# Side-chain swaps in a minibinder for SarZ

A methionine at the end of a helix marks this site on SarZ, a bacterial HTH-type transcriptional regulator. With the alanine beside it, it forms a small nonpolar patch bordered by lysines and arginines. All structures and effects described here come from computational prediction, and real binding may differ.

Target sequence: MKPTDRPAEMPLSDFLCFAVYSTNLAFGKAYKPMLEALGLTYSQYIAIVALREEDAQTVSGLGEKLFLESNTLTPMLKKLEAMGYVERRRDPEDERQVRVSLTKSGRRLREKCLKMDLTDATALAANEFAKLQKQIVSLRENLIKHVQGR

Starting minibinder, 92 residues: SNEAERVVDEALESLSPEAREHARSFRFALIPEGEDNSPPVVLERARQMVERHRAALARAASGEEEGDEERLEFYRGGLELAERVVERLGAQ

In the starting model, binder residues F26, H53, F74 and Y75 cover that patch, target A82 and M83, while binder glutamates pair with target K78, K79, R108 and K112. Each mutant is made from, and compared with, the best design so far, called the incumbent.

Mutant 1. E65W replaces a binder loop glutamate that lies against target K78 and forms a salt bridge with it. Predicted binding is much weaker, and the binder can no longer be placed reliably. The lost charge, the bulk of tryptophan or both may be responsible.

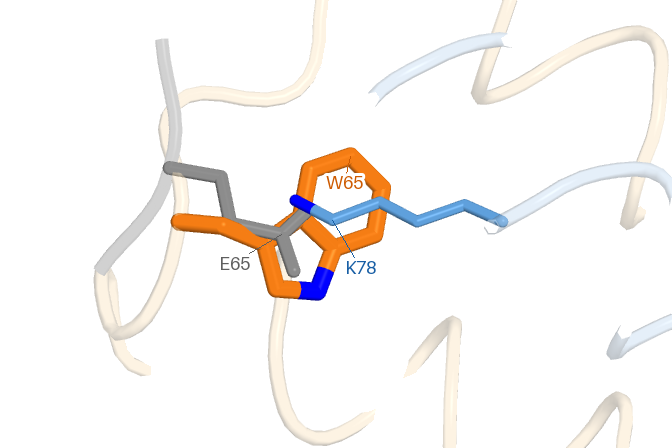
E65W is overlaid on the incumbent's pose near target K78, with the old side chain gray, the new one orange and the target blue. The close-ups each come from a single predicted structure, whose polar contacts are dashed; only those that persist from model to model count as bonds in the text.

Mutant 2. E35D shortens a binder loop glutamate that rests on target R108 and pairs with both R108 and K112. Predicted binding is about the same, so the incumbent stays. Aspartate gives up the packing but keeps both salt bridges, which apparently suffice.

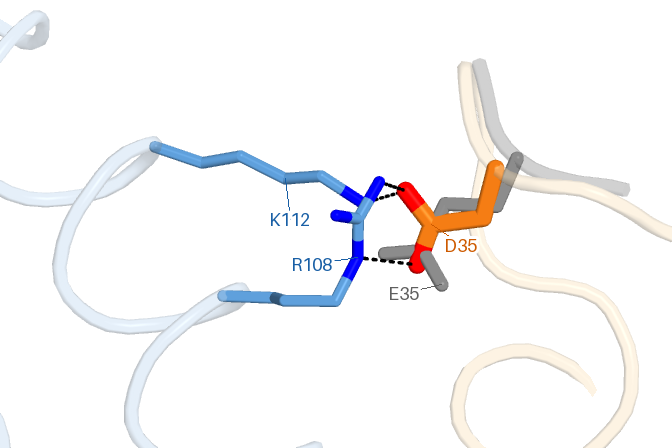
E35D is shown with target R108 and K112.

Mutant 3. A29L enlarges an alanine in binder helix 2 that only grazes target M83 and Y85. The modelled interface deteriorates sharply. No dependable pose emerges, though a plausible explanation is that leucine needs more room than this position offers.

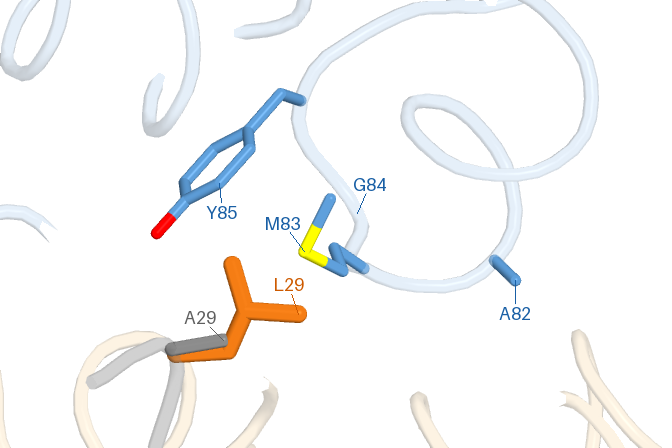
A29L is overlaid on the incumbent's pose beside target A82, M83, G84 and Y85.

Mutant 4. R52E reverses the charge of an arginine in binder helix 3 that hydrogen-bonds to the backbone of target E81 and A82. Predicted binding is far weaker, with no trustworthy pose. Carbonyl oxygens at the end of a helix favor hydrogen-bond donors, and glutamate probably repels them instead.

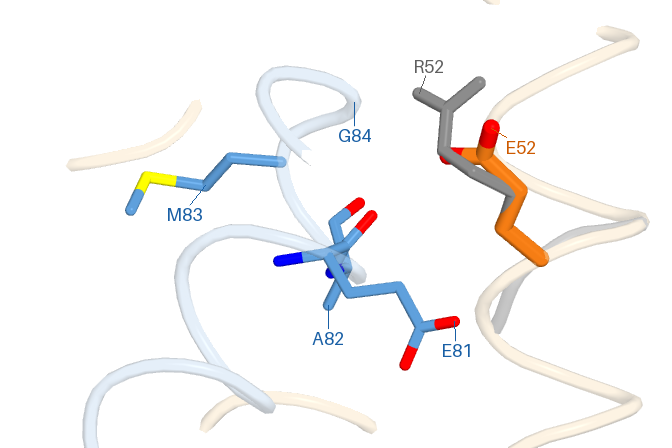
R52E is overlaid on the incumbent's pose beside target E81 through G84.

Mutant 5. E35A removes the binder carboxylate that pairs with target R108 and K112. The result is a large deterioration of the modelled interface, and the binder's placement becomes uncertain. Alanine presumably supplies neither the charge to pair with these residues nor the bulk to rest against R108.

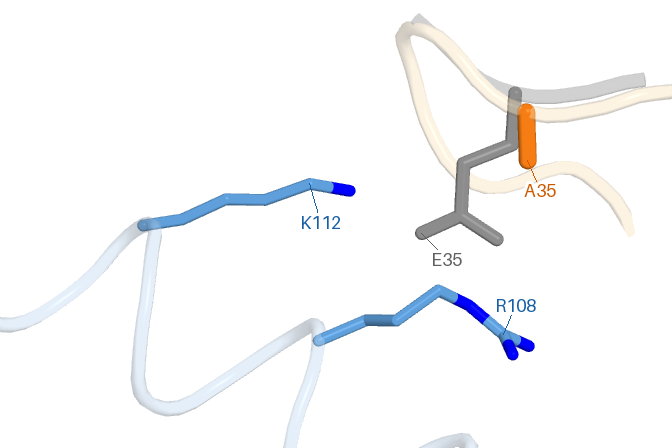
E35A is overlaid on the incumbent's pose near target R108 and K112.

Mutant 6. R52F puts an aromatic ring in place of the binder arginine bonded to the backbone of target E81 and A82. Predicted binding is weaker, and the pose is unreliable. Phenylalanine, like glutamate, has no side-chain donor, which suggests that those hydrogen bonds matter.

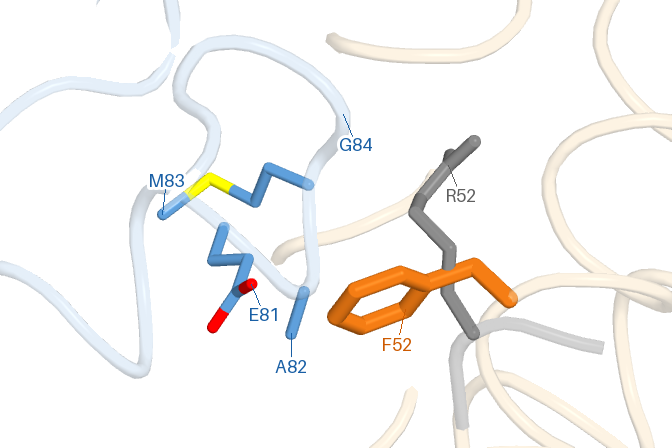
R52F is shown with target E81 through G84.

Mutant 7. F28P exchanges a phenylalanine in binder helix 2 that lies across target A37, L38 and G39. The modelled interface improves greatly, and this mutant becomes the incumbent. Proline sits on target L38, binder S25 meets target G39, and binder F26 loses target A82. The compact, rigid ring may let the helix seat more comfortably, although the contacts alone do not explain so large a gain.

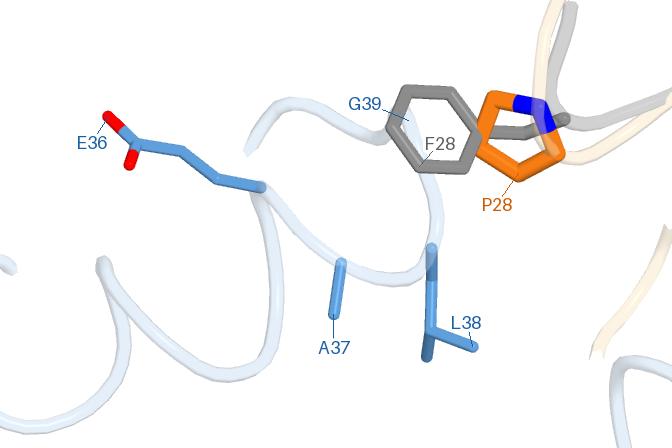
F28P is shown with target E36 through G39.

Mutant 8. G67A adds a methyl group to a binder loop residue with no consistent target contact. Predicted binding is stronger, and the swap is carried forward. Alanine also stays clear of the target, but binder R52 now packs against target A82, and binder R71 against target P75. The benefit may be indirect, since alanine restricts a backbone that glycine leaves flexible.

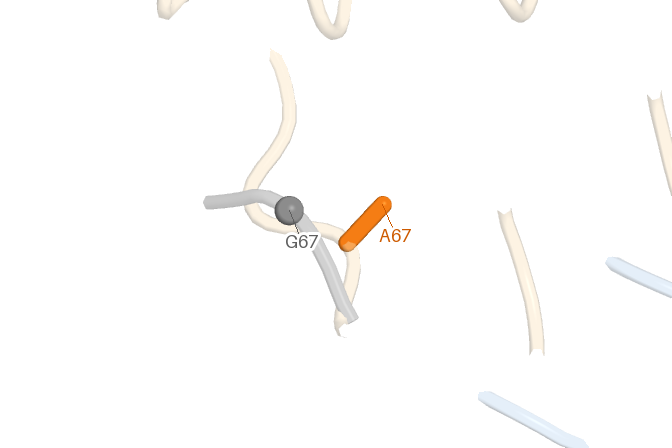
G67A is shown with no target residue close enough to draw.

Mutant 9. H53V/R71L changes a histidine in binder helix 3 that touches target A82, and an arginine in helix 4 that lies against target P75, K78 and K79. The modelled interface improves, so both swaps join the incumbent. V53 keeps the contact with A82, while L71 rests on the two lysines without bringing a like charge near K78. Binder F26 regains target A82, binder A29 meets target M83, and binder R59 pairs with target E81, though binder S25, P28 and R52 lose some packing. Relief of repulsion and a better nonpolar fit are both plausible, but neither swap can be credited alone.

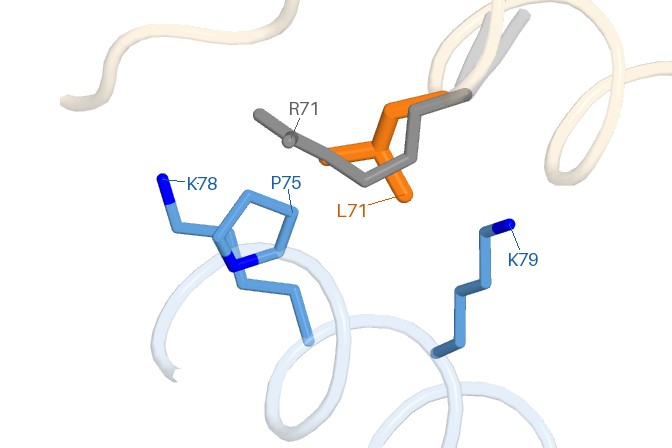
R71L is shown with target P75, K78 and K79.

Mutant 10. F74E puts an acid in binder helix 4, where phenylalanine covers target K79 and M83. Predicted binding hardly changes, and the incumbent stays. E74 leaves M83 and forms a salt bridge with K79, which loses its pairing with binder E70. Binder S25 and F26 also gain contacts with K79. The gains and losses seem to cancel.

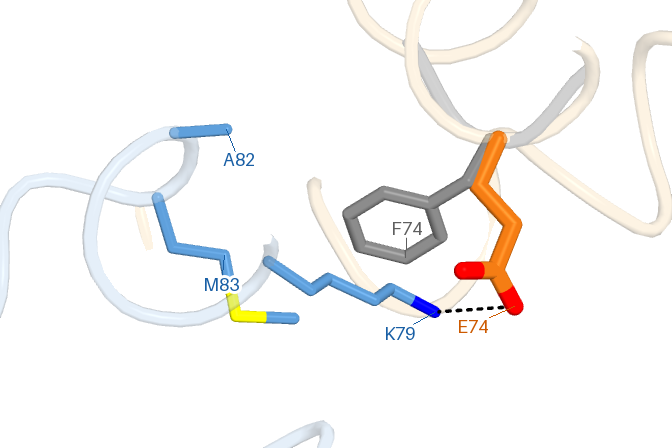
F74E is shown with target K79, A82 and M83.

Mutant 11. E35I substitutes a branched hydrocarbon for the binder glutamate paired with target R108 and K112. The modelled interface holds level, and the swap is not kept. Isoleucine loses both salt bridges but still leans on R108. Either charge or packing may be enough here, although the alanine mutant was made from an earlier, possibly less tolerant incumbent.

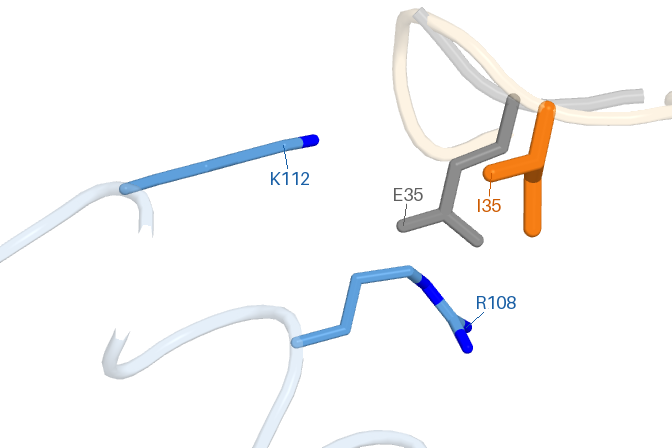
E35I is shown with target R108 and K112.

Mutant 12. E65D/L81F shortens a binder loop glutamate, now paired with target R88, and enlarges a leucine in binder helix 4 that has no regular target contact. Predicted binding is similar, and neither swap is retained. D65 bridges target K78 and R88, binder F81 stays off the interface, and binder A29 loses target M83. Conserving the charge probably preserves the loop's role.

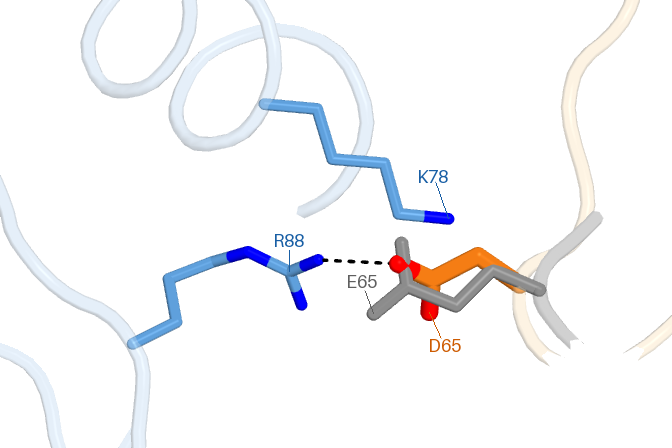
E65D is shown with target K78 and R88.

Mutant 13. P28G removes the binder proline resting on target L38 and G39. There is little change in predicted binding, so proline stays. Glycine only brushes the target, but binder A29 gains packing and a backbone hydrogen bond with target Y85. Since glycine does about as well as proline, the earlier gain probably owes more to removing phenylalanine than to rigidity.

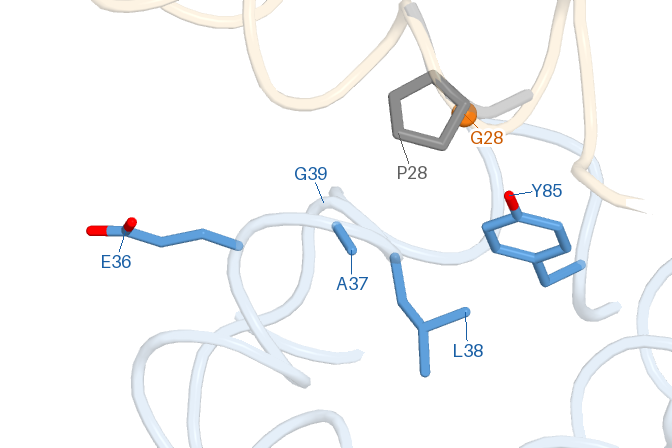
P28G is shown with target E36 through G39 and Y85.

Mutant 14. F26V trims a side chain in binder helix 2 that covers target A82 and M83. The modelled interface is neither better nor worse, and the incumbent stands. Valine makes no lasting contact and binder R59 loses its salt bridge, while binder S25 and A29 meet target G39 and Y85, respectively. These neighbors may compensate for the missing ring.

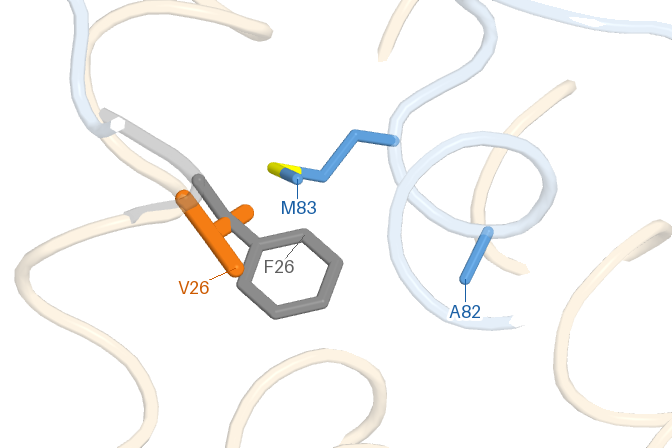
F26V is shown with target A82 and M83.

Mutant 15. H22R alters a position in binder helix 2 that has no persistent target contact. Predicted binding is essentially unchanged, and histidine remains. Arginine finds no target partner either, which likely explains the tolerance.

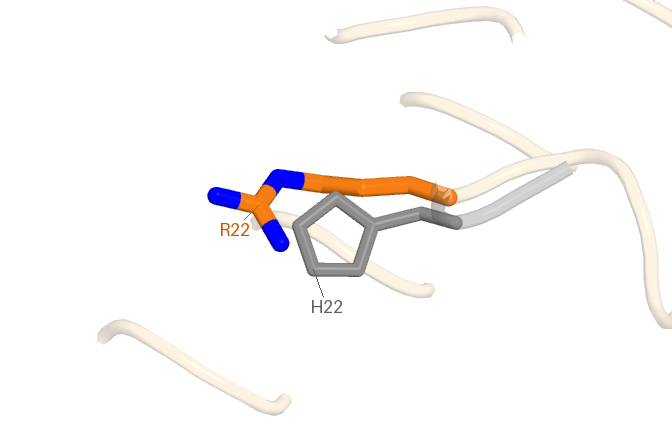
H22R is shown with no target residue near enough to draw.

Mutant 16. Y75E replaces a tyrosine in binder helix 4 that lies on target A82. The mutant roughly matches the incumbent in predicted binding and is set aside. Glutamate only skims target K78 and A82, and binder R59 parts from target E81. The ring appears dispensable, perhaps because other binder residues also cover A82.

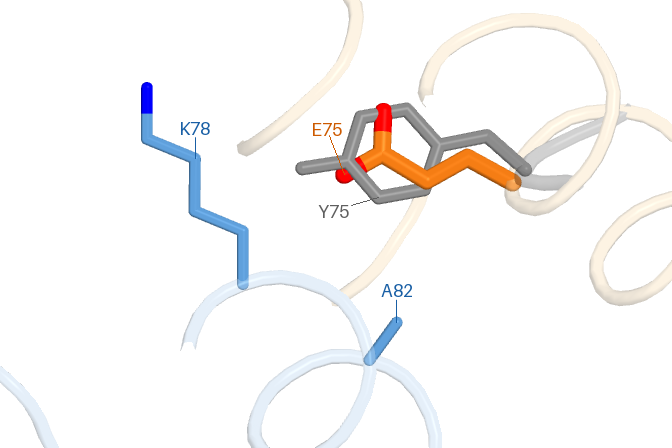
Y75E is shown with target K78 and A82.

Mutant 17. P32D introduces an acid at a binder loop proline that scarcely reaches target K112. The modelled interface is comparable, so the incumbent stays. Aspartate pairs with target R108 and K112, but binder E35 loses its bridge to K112. Binder A29 trades contact with target M83 for a backbone hydrogen bond to Y85. The two acids seem to compete for the same partners.

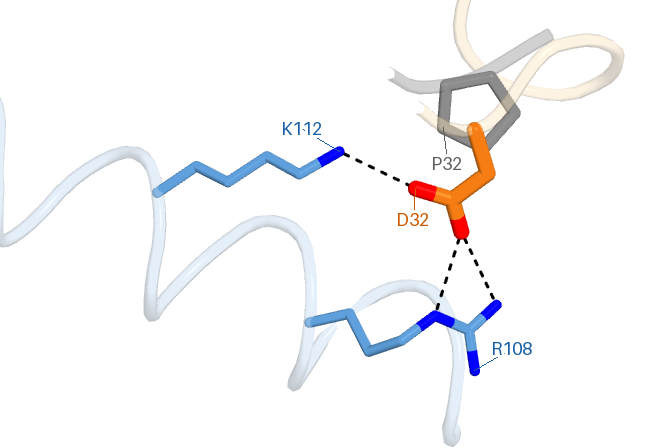
P32D is shown with target R108 and K112.

Mutant 18. R24K/E33P changes an arginine in binder helix 2 with no stable target contact, and a loop glutamate whose backbone hydrogen-bonds to target K112. Predicted binding stays about level, and neither swap is adopted. K24 remains off the interface. P33 keeps the hydrogen bond and touches target L38, while binder P28 reaches target A37. The bond presumably survives because it does not depend on the side chain.

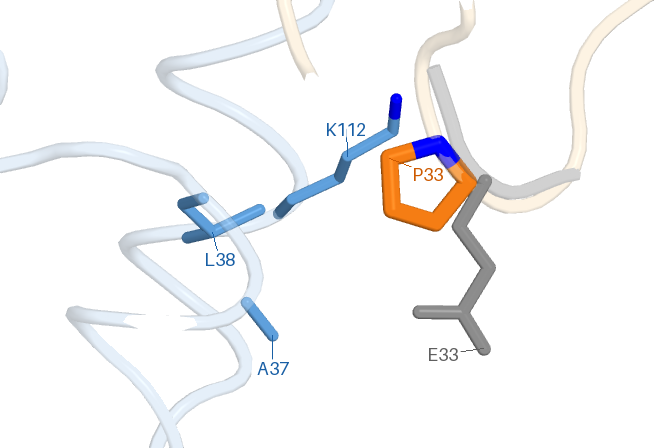
E33P is shown with target A37, L38 and K112.

The best design overall is mutant 9, which carries F28P/H53V/G67A/R71L. Its modelled interface is confidently placed, and its predicted binding is far stronger than that of the start.

Final sequence: SNEAERVVDEALESLSPEAREHARSFRPALIPEGEDNSPPVVLERARQMVERVRAALARAASGEEEADEELLEFYRGGLELAERVVERLGAQ

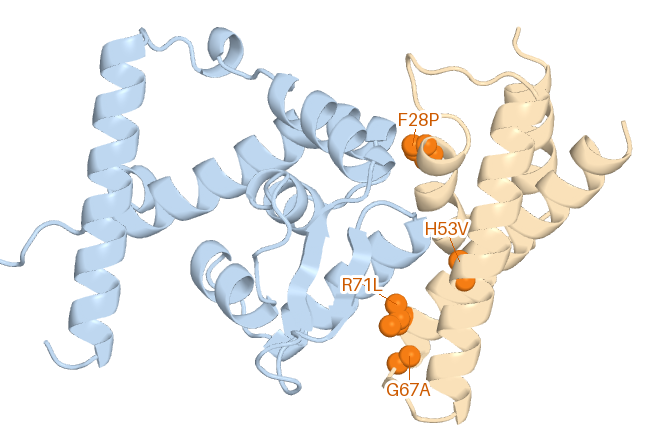
The final complex has the target in pale blue, the binder in pale orange and the side chains that differ from the start as orange spheres.

Against this target, the predictions favor a nonpolar cover for A82 and M83, supplied by binder F26, A29, V53, F74 and Y75, although each aromatic ring can be replaced singly. They favor arginine at binder position 52, donating hydrogen bonds to the end of the target helix, along with proline or glycine at 28 and alanine at 67. Leucine at 71, tested only together with valine at 53, suits the hydrocarbon stems of target K78 and K79.

Around the rim, the models place acids at binder positions 35, 65 and 70 opposite the target's lysines and arginines, though isoleucine also serves at 35 and extra acids bring no clear gain. The predictions disfavor phenylalanine at 28, leucine at 29, alanine at 35, tryptophan at 65, and glutamate or phenylalanine at 52.